# Fitting a nanobody to a TfoX family protein

The site on this TfoX family protein poses a problem of mixed chemistry. Greasy phenylalanine and methionine side chains lie among charged residues and exposed backbone, so a binder has to bury the first without stranding the rest away from water.

Target sequence: MPTKSAPPANRQFADYCCDLLSTQGPCVPKRMFGGWGIAIDGMTLAIIADVGGGEKLWLKGDEEARARFEAAGCERFTYQMKDRLASMGYYTAPEEAMDSQDAMRPWAQLALECALRARVAKPSKAAAKRAPARKPAAKASRKSPQASAKAKR

Starting nanobody: QVQLVESGGGLVQPGGSLRLSCAASGIEYDFIFVGWYRQAPGKQRELVARSIGYGHERYADSVKGRFTISRDNDKSTVYLQMNSLKPEDTAVYYCNIQELDPVTDDFESSWGQGTQVTVSS

Folding the sequences together gives this model.
Amino acid sequence: MPTKSAPPANRQFADYCCDLLSTQGPCVPKRMFGGWGIAIDGMTLAIIADVGGGEKLWLKGDEEARARFEAAGCERFTYQMKDRLASMGYYTAPEEAMDSQDAMRPWAQLALECALRARVAKPSKAAAKRAPARKPAAKASRKSPQASAKAKR
Amino acid sequence: QVQLVESGGGLVQPGGSLRLSCAASGIEYDFIFVGWYRQAPGKQRELVARSIGYGHERYADSVKGRFTISRDNDKSTVYLQMNSLKPEDTAVYYCNIQELDPVTDDFESSWGQGTQVTVSS
């Protein structure tokens, strides 16, 4: 219980955003970047950050979902690097989505789909431990990464 | 694996200055979010300063106007310039860096072991 520190104003917004996103399951506020993120089942679903326009909720996206966010007029997270603007795959929701769980639901669902795709894209540590670690792998000289380029539909 | 080493702490009189450095090794990607935190004895760790990219700096109210966060990603280094130091600034100072995986847009947080700053008359 804080006694002399300023109230954590960011925490009230984080709790509100967790409630908005809770149609997808139990969301947990998580301290990140001197502010908050929102996690579900150990995955980052959204972040809360101020990059010049005030604190906003930024939903997890990916390249597959990008067109849908942008067609709805959603903003992509951008930030200044030394000599260029850069971006990452996080997007605002439409303004009306911030008004209710029902309005947020399709965007929360999209964010969860993106988070699940990201989880699948990284091999788990448990799978690596369970793999046949007793065999020294032959050098993968024959394996080519080209097969995945055309499987994306 | 990322390793962070803070340096530049020490004993200083009130009104003095220190410049903290945080050198990162093992960095594979650009790091977007950086921060300095501090923890005084018997207190919770608190944010002192953070930046997002080369901008969007935020400071604790108690250090605004006295402390400046900066970075040089080319050198994998983060800095905290601390001026007009006060006894209340006495704490262990920690560096935090978050790398962005460019494929998944997941973050990997790394912390240093800390450097002691003591402001005493």

Every structure and outcome here is computed, with nothing measured. Numbering runs sequentially along each chain, without an antibody scheme, and residues are the binder's unless marked as the target's. Each step modifies the best design so far.

## Step 1: I32N, G53M, Y54I

Ile32 in CDR1 rests on target Tyr79. In CDR2, Gly53 grazes target residues 79–81, while Tyr54 pairs backbones with target Gln80 and lies against target Met81 and Lys82. With these swaps, predicted binding drops sharply. No reliable pose emerges, so no single swap can be blamed.

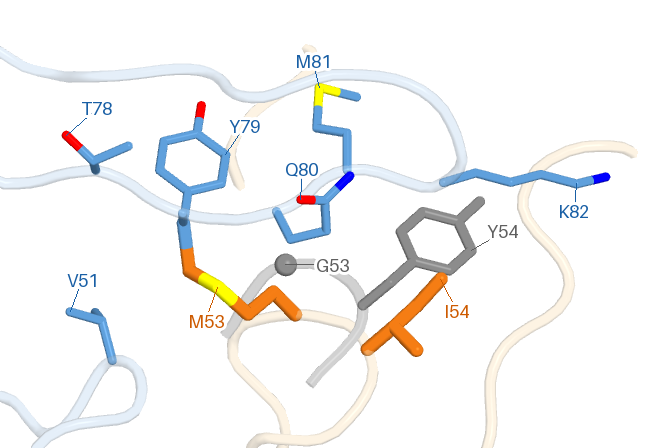
G53M and Y54I near target Tyr79, Gln80 and Met81, with old side chains gray, new ones orange and target residues blue. Here and below, any dashes link polar atoms that lie close in one sampled model; the text follows the consensus of the predictions, so the two can differ.

## Step 2: I32P

Ile32, against target Tyr79, now changes alone. For predicted binding, I32P is beneficial, and it is kept. Proline holds that contact as the pose shifts, Asp30 gains a hydrogen bond to the same tyrosine, and Arg50 settles against target Phe33. The ring may stiffen CDR1 in a useful shape.

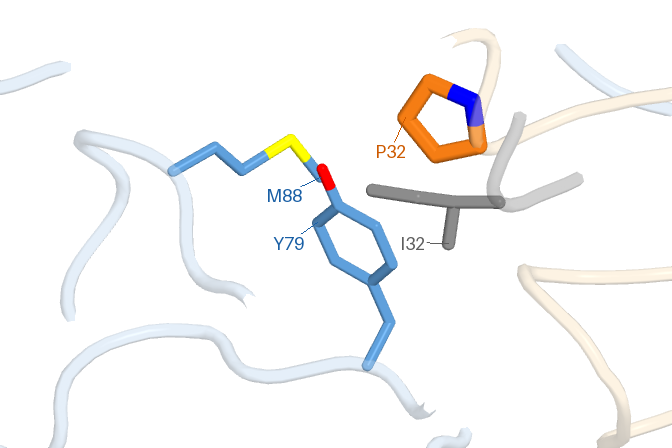
I32P beside target Tyr79 and Met88.

## Step 3: H56N

His56 in CDR2 leans on target Val51. Compared with the best design so far, H56N leaves predicted affinity about the same, and it is not adopted. Asparagine still touches the valine. Arg50 gains a hydrogen bond while Tyr37 loses one and Arg58 loses a salt bridge, changes that may roughly cancel.

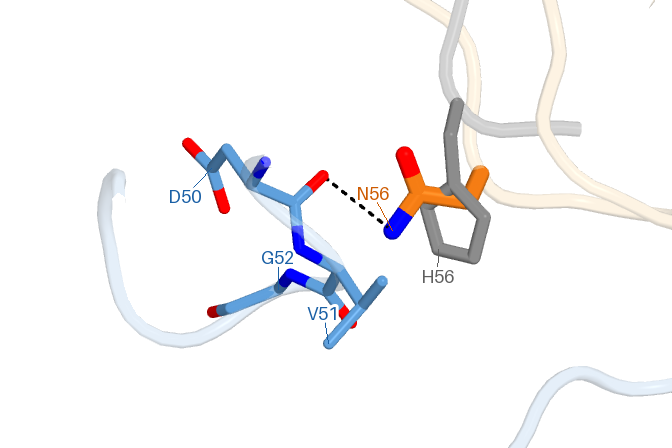
H56N near target Asp50, Val51 and Gly52.

## Step 4: R50K, G53N, Y54S

In CDR2, Arg50 touches target Phe33 and hydrogen-bonds to its backbone, Gly53 skims target Tyr79 and Gln80, and Tyr54 pairs with that glutamine. Predicted engagement is greatly reduced, with no trustworthy pose. As in step 1, a side chain at 53 may crowd the target strand, but neither step isolates this.

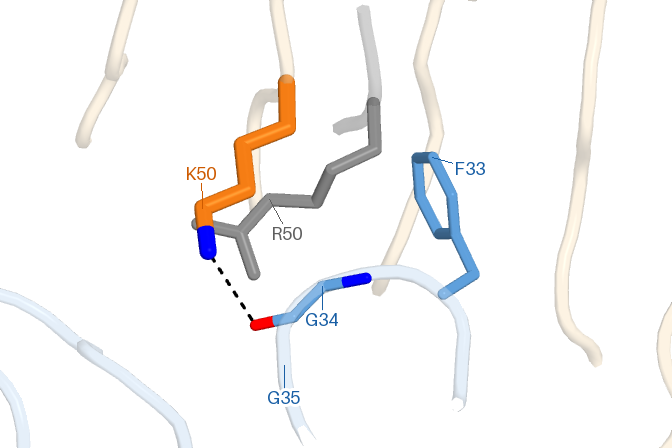
R50K near target Phe33 and Gly34.

## Step 5: I52R, L100Y, F107Y

Ile52 in CDR2 contacts target Val51 and Phe77. In CDR3, Leu100 meets target Met88, and Phe107 meets target Phe33, Met88 and Tyr90. Carrying these swaps, the binder is expected to attach far less firmly. Its placement is uncertain, though burying arginine's charge among greasy residues is one plausible cost.

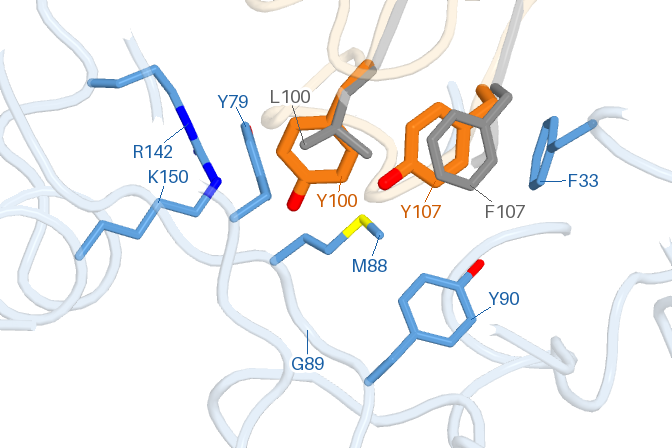
F107Y and L100Y, laid onto the earlier pose, near target Phe33, Met88 and Tyr90.

## Step 6: Y54E

Tyr54 pairs backbones with target Gln80 and covers target Met81 and Lys82. Y54E undermines the modelled interaction and is dropped. Glutamate keeps all these contacts and also packs against the glutamine, so the contacts leave the loss unexplained.

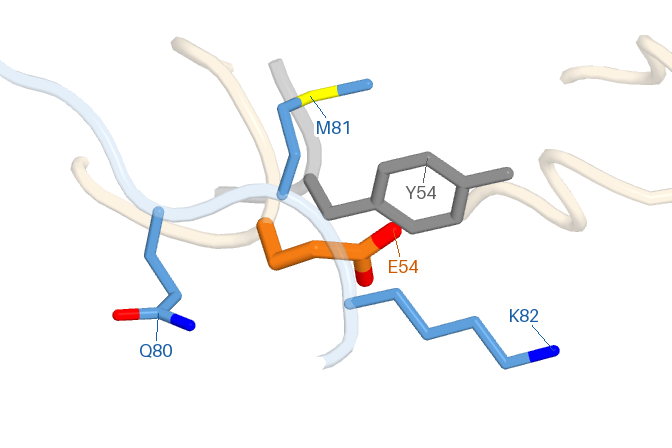
Y54E beside target Gln80, Met81 and Lys82.

## Step 7: Y54E, Q98N, L100Y

The same Tyr54 swap joins two in CDR3, where Gln98 touches target Phe33 and Leu100 touches target Met88. Predicted binding goes up, and all three are kept.

Glu54 and Asn98 preserve the old contacts. Tyr100 still meets the methionine and adds a hydrogen bond to the backbone of target Gly89, while Phe107 reaches target Ile47. Since Y54E alone was unfavorable, the CDR3 pair probably supplies the gain, although their shares are unknown.

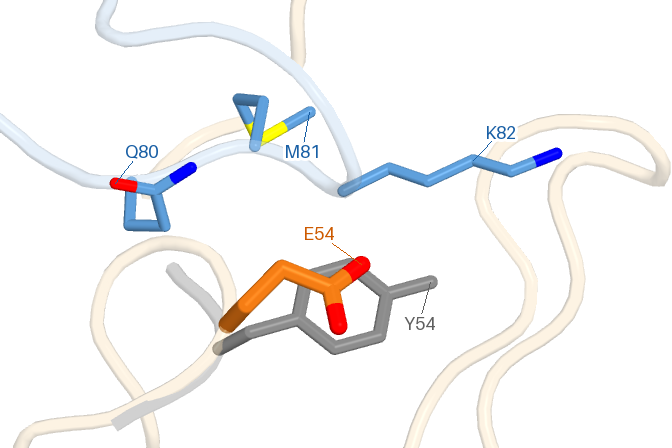
Y54E in this variant, beside target Gln80, Met81 and Lys82.

## Step 8: Y29L, N98R, E108D

Tyr29 in CDR1 brushes target Lys143. In CDR3, Asn98 sits on target Phe33 and Glu108 has no lasting partner. As far as predicted binding goes, the trio is highly detrimental. No dependable pose results, but arginine may be too bulky where glutamine and asparagine both fit.

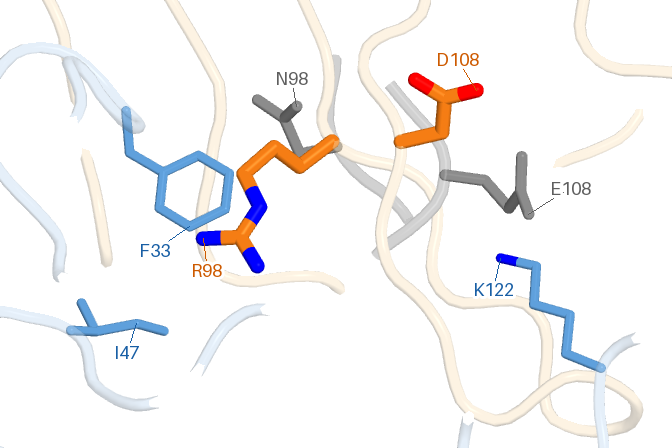
N98R and E108D, laid onto the earlier pose, near target Phe33, Ile47 and Lys122.

## Step 9: D30E, V103E, D105G

Asp30 in CDR1 hydrogen-bonds to target Tyr79 and forms a salt bridge with target Arg84. In CDR3, Val103 has no stable contact, and the Asp105 backbone bonds to target Lys60 and Tyr90. The variant shows a predicted gain in affinity, and all three swaps carry forward.

Glu30 keeps both partners, Glu103 finds none, and Gly105 retains only the Tyr90 bond. The binder's Phe33 now reaches target Ile47, though His56 and Asn73 each lose a contact. Glycine's flexibility or glutamate's reach might ease the fit, but the contacts do not single out a cause.

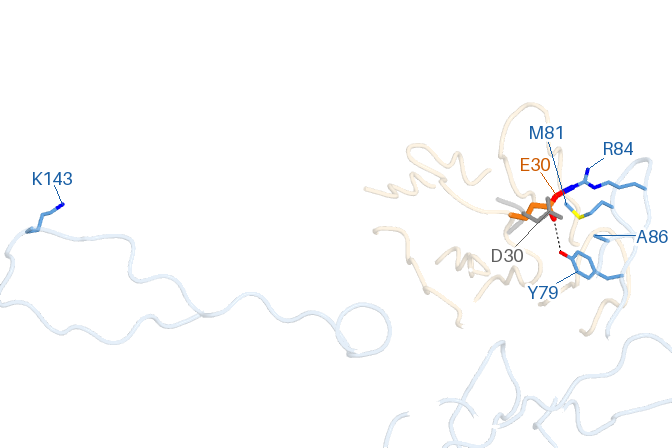
D30E near target Tyr79 and Arg84.

## Step 10: F33Y

The binder's Phe33, in CDR1, nestles against target Phe33, Ile47 and Met88. F33Y reduces predicted engagement. Tyrosine stays on the phenylalanine and bonds to the backbone of target Gly34, but leaves the isoleucine and methionine, while Tyr37 loses its own bond to that glycine. The added hydroxyl seems to draw the ring out of its greasy seat.

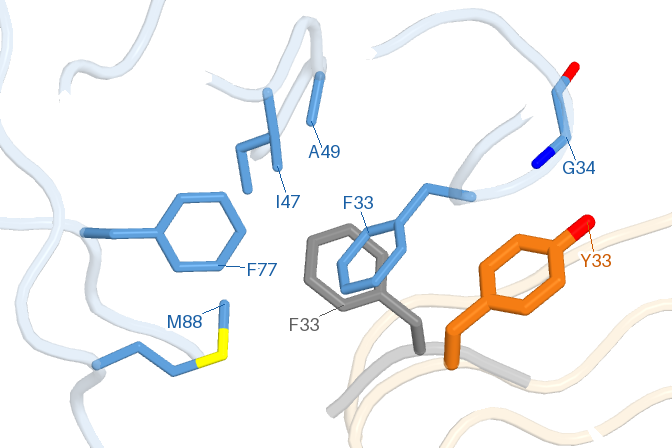
F33Y among target Phe33, Gly34, Ile47 and Met88.

## Step 11: P32Y

Pro32 now rests on target Tyr79 and Met88. With P32Y, the binder is predicted to hold much less firmly. Tyrosine finds no consistent partner, and the shifted pose loses the backbone pairing between Glu54 and target Gln80. A large ring probably cannot fit where isoleucine and proline do.

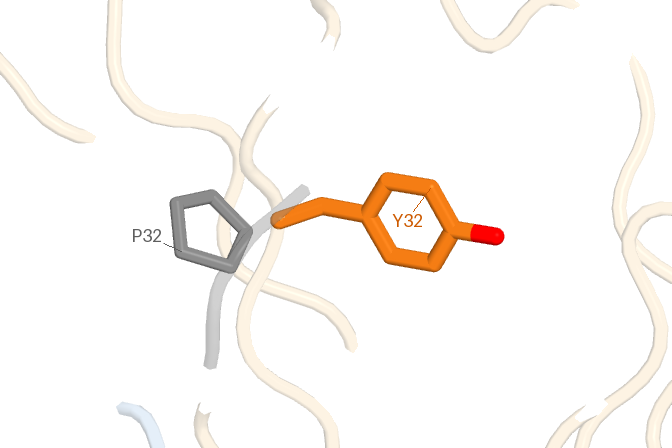
P32Y, with the old binder laid onto the new pose and no target residue close enough to draw.

## Step 12: Y100V

Tyr100 lies on target Met88 and bonds to the backbone of target Gly89. Y100V weakens the modelled interaction. Valine keeps the methionine contact but lacks the hydrogen bond, and Pro32 slips off that methionine. This suggests tyrosine's reach and hydroxyl are useful here, even though it also appeared in step 5's weaker combination.

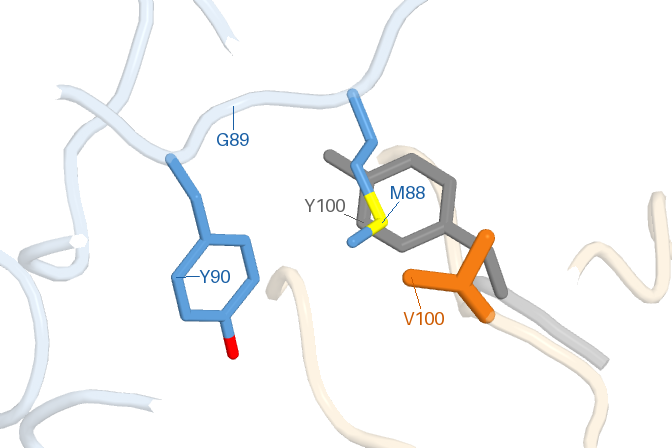
Y100V near target Met88, Gly89 and Tyr90.

## Step 13: F33I, Y59R, T104I

The binder's Phe33 fills its greasy seat, and Tyr59 in CDR2 grazes target Pro7. Thr104 in CDR3 touches target Lys122 and bonds through its backbone to target Lys60. Predicted binding goes down.

Ile33 reaches only target Phe33, and Arg59 has no steady partner. Ile104 adds contact with target Ala121 but loses the Lys60 bond, while Asp106 switches from target Lys60 to Lys122. Thinner packing and rearranged polar contacts could both contribute.

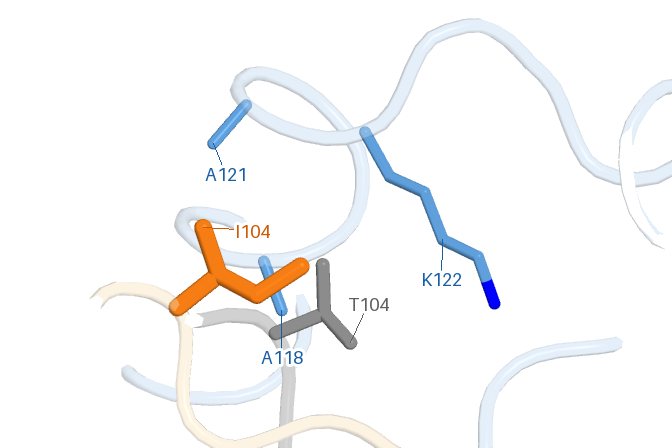
T104I near target Ala118, Ala121 and Lys122.

## Step 14: Y29T, Y59F, D106L

Tyr29 and Tyr59 only skim target Lys129 and Pro7, respectively, whereas Asp106 in CDR3 forms a salt bridge with target Lys60. These swaps are strongly detrimental to predicted binding, leaving no credible pose. Losing the charge pair is the likeliest cause, though it is not tested alone.

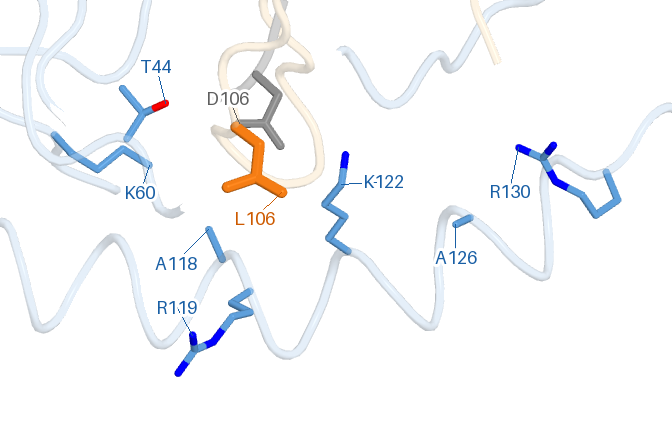
D106L near target Thr44, Lys60 and Lys122.

## Step 15: F33P, R50F, D106A

The binder's Phe33 and Arg50 both press on target Phe33, and Asp106 pairs with target Lys60. The variant shows a large loss of predicted affinity. Phe50 touches target Phe33 and Gly34, but Pro33 misses target Ile47 and Met88, and Ala106 cannot form the salt bridge. Pro32 and Glu54 also lose contacts, suggesting widespread loosening.

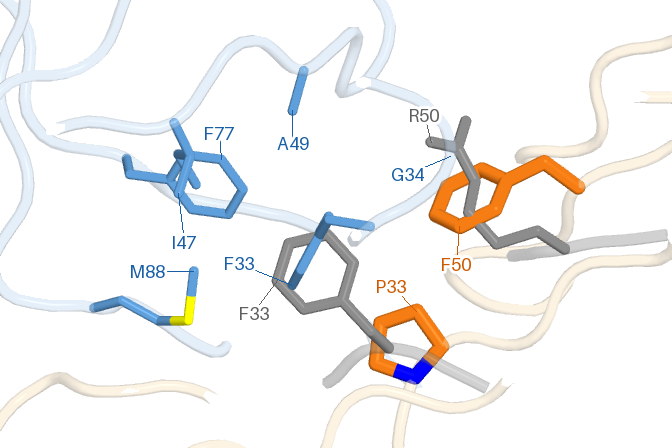
F33P and R50F near target Phe33, Gly34, Ile47 and Met88.

## Step 16: F33D, Y100F, E108K

The binder's Phe33 and Tyr100 share target Met88, with the tyrosine also bonding to target Gly89. Glu108 now forms a salt bridge with target Lys129. Predicted engagement is greatly reduced. Asp33 bonds to the backbone of target Phe33 but abandons target Ile47 and Met88, Phe100 lacks the Gly89 bond, and Lys108 has no steady partner. Each could cost something, particularly a charge in a greasy spot.

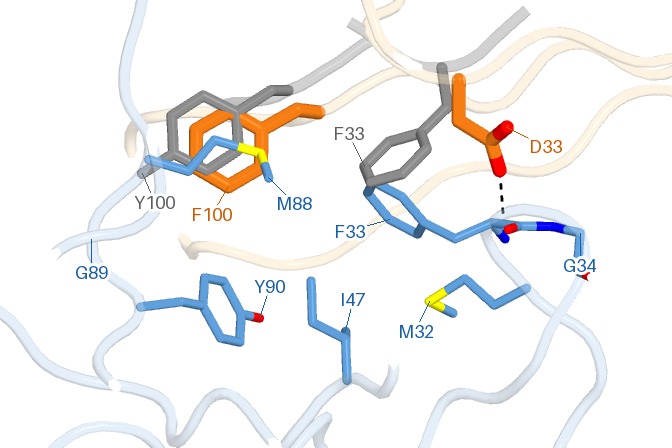
F33D and Y100F near target Phe33, Ile47, Met88 and Gly89.

## What this target wants from a binder

The overall best design comes from step 9 and is predicted, with a confidently modelled interface, to bind far better than the start. It carries D30E, I32P, Y54E, Q98N, L100Y, V103E and D105G.

Final sequence: QVQLVESGGGLVQPGGSLRLSCAASGIEYEFPFVGWYRQAPGKQRELVARSIGEGHERYADSVKGRFTISRDNDKSTVYLQMNSLKPEDTAVYYCNINEYDPETGDFESSWGQGTQVTVSS

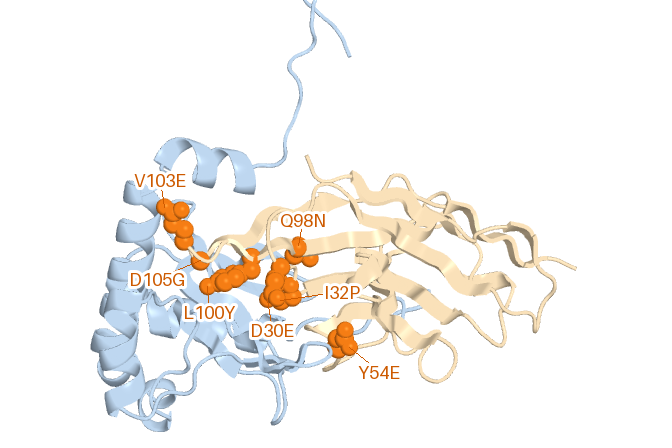
The final complex, with the target pale blue, the binder pale orange and side chains that differ from the start as orange spheres.

The predictions favor a nonpolar core, with the binder's Phe33 and Phe107 against target Phe33 and Met88, Ile52 against target Val51 and Phe77, and a compact proline at 32. At 100 they favor tyrosine, which both packs and hydrogen-bonds. Position 54 contributes backbone pairing with target Gln80, though glutamate there is supported only in combination.

Around the core, the favored design sets acids against positive charges: Glu30, Asp74, Asp101, Asp106 and Glu108 meet target Arg84, Lys82, Lys122, Lys60 and Lys129, respectively. Arg58 pairs with target Glu55.

Single swaps argue against tyrosine at 32 or 33 and valine at 100. More tentatively, grouped swaps argue against side chains at 53, charges at 33, 52 or 98, and removing the acid at 106.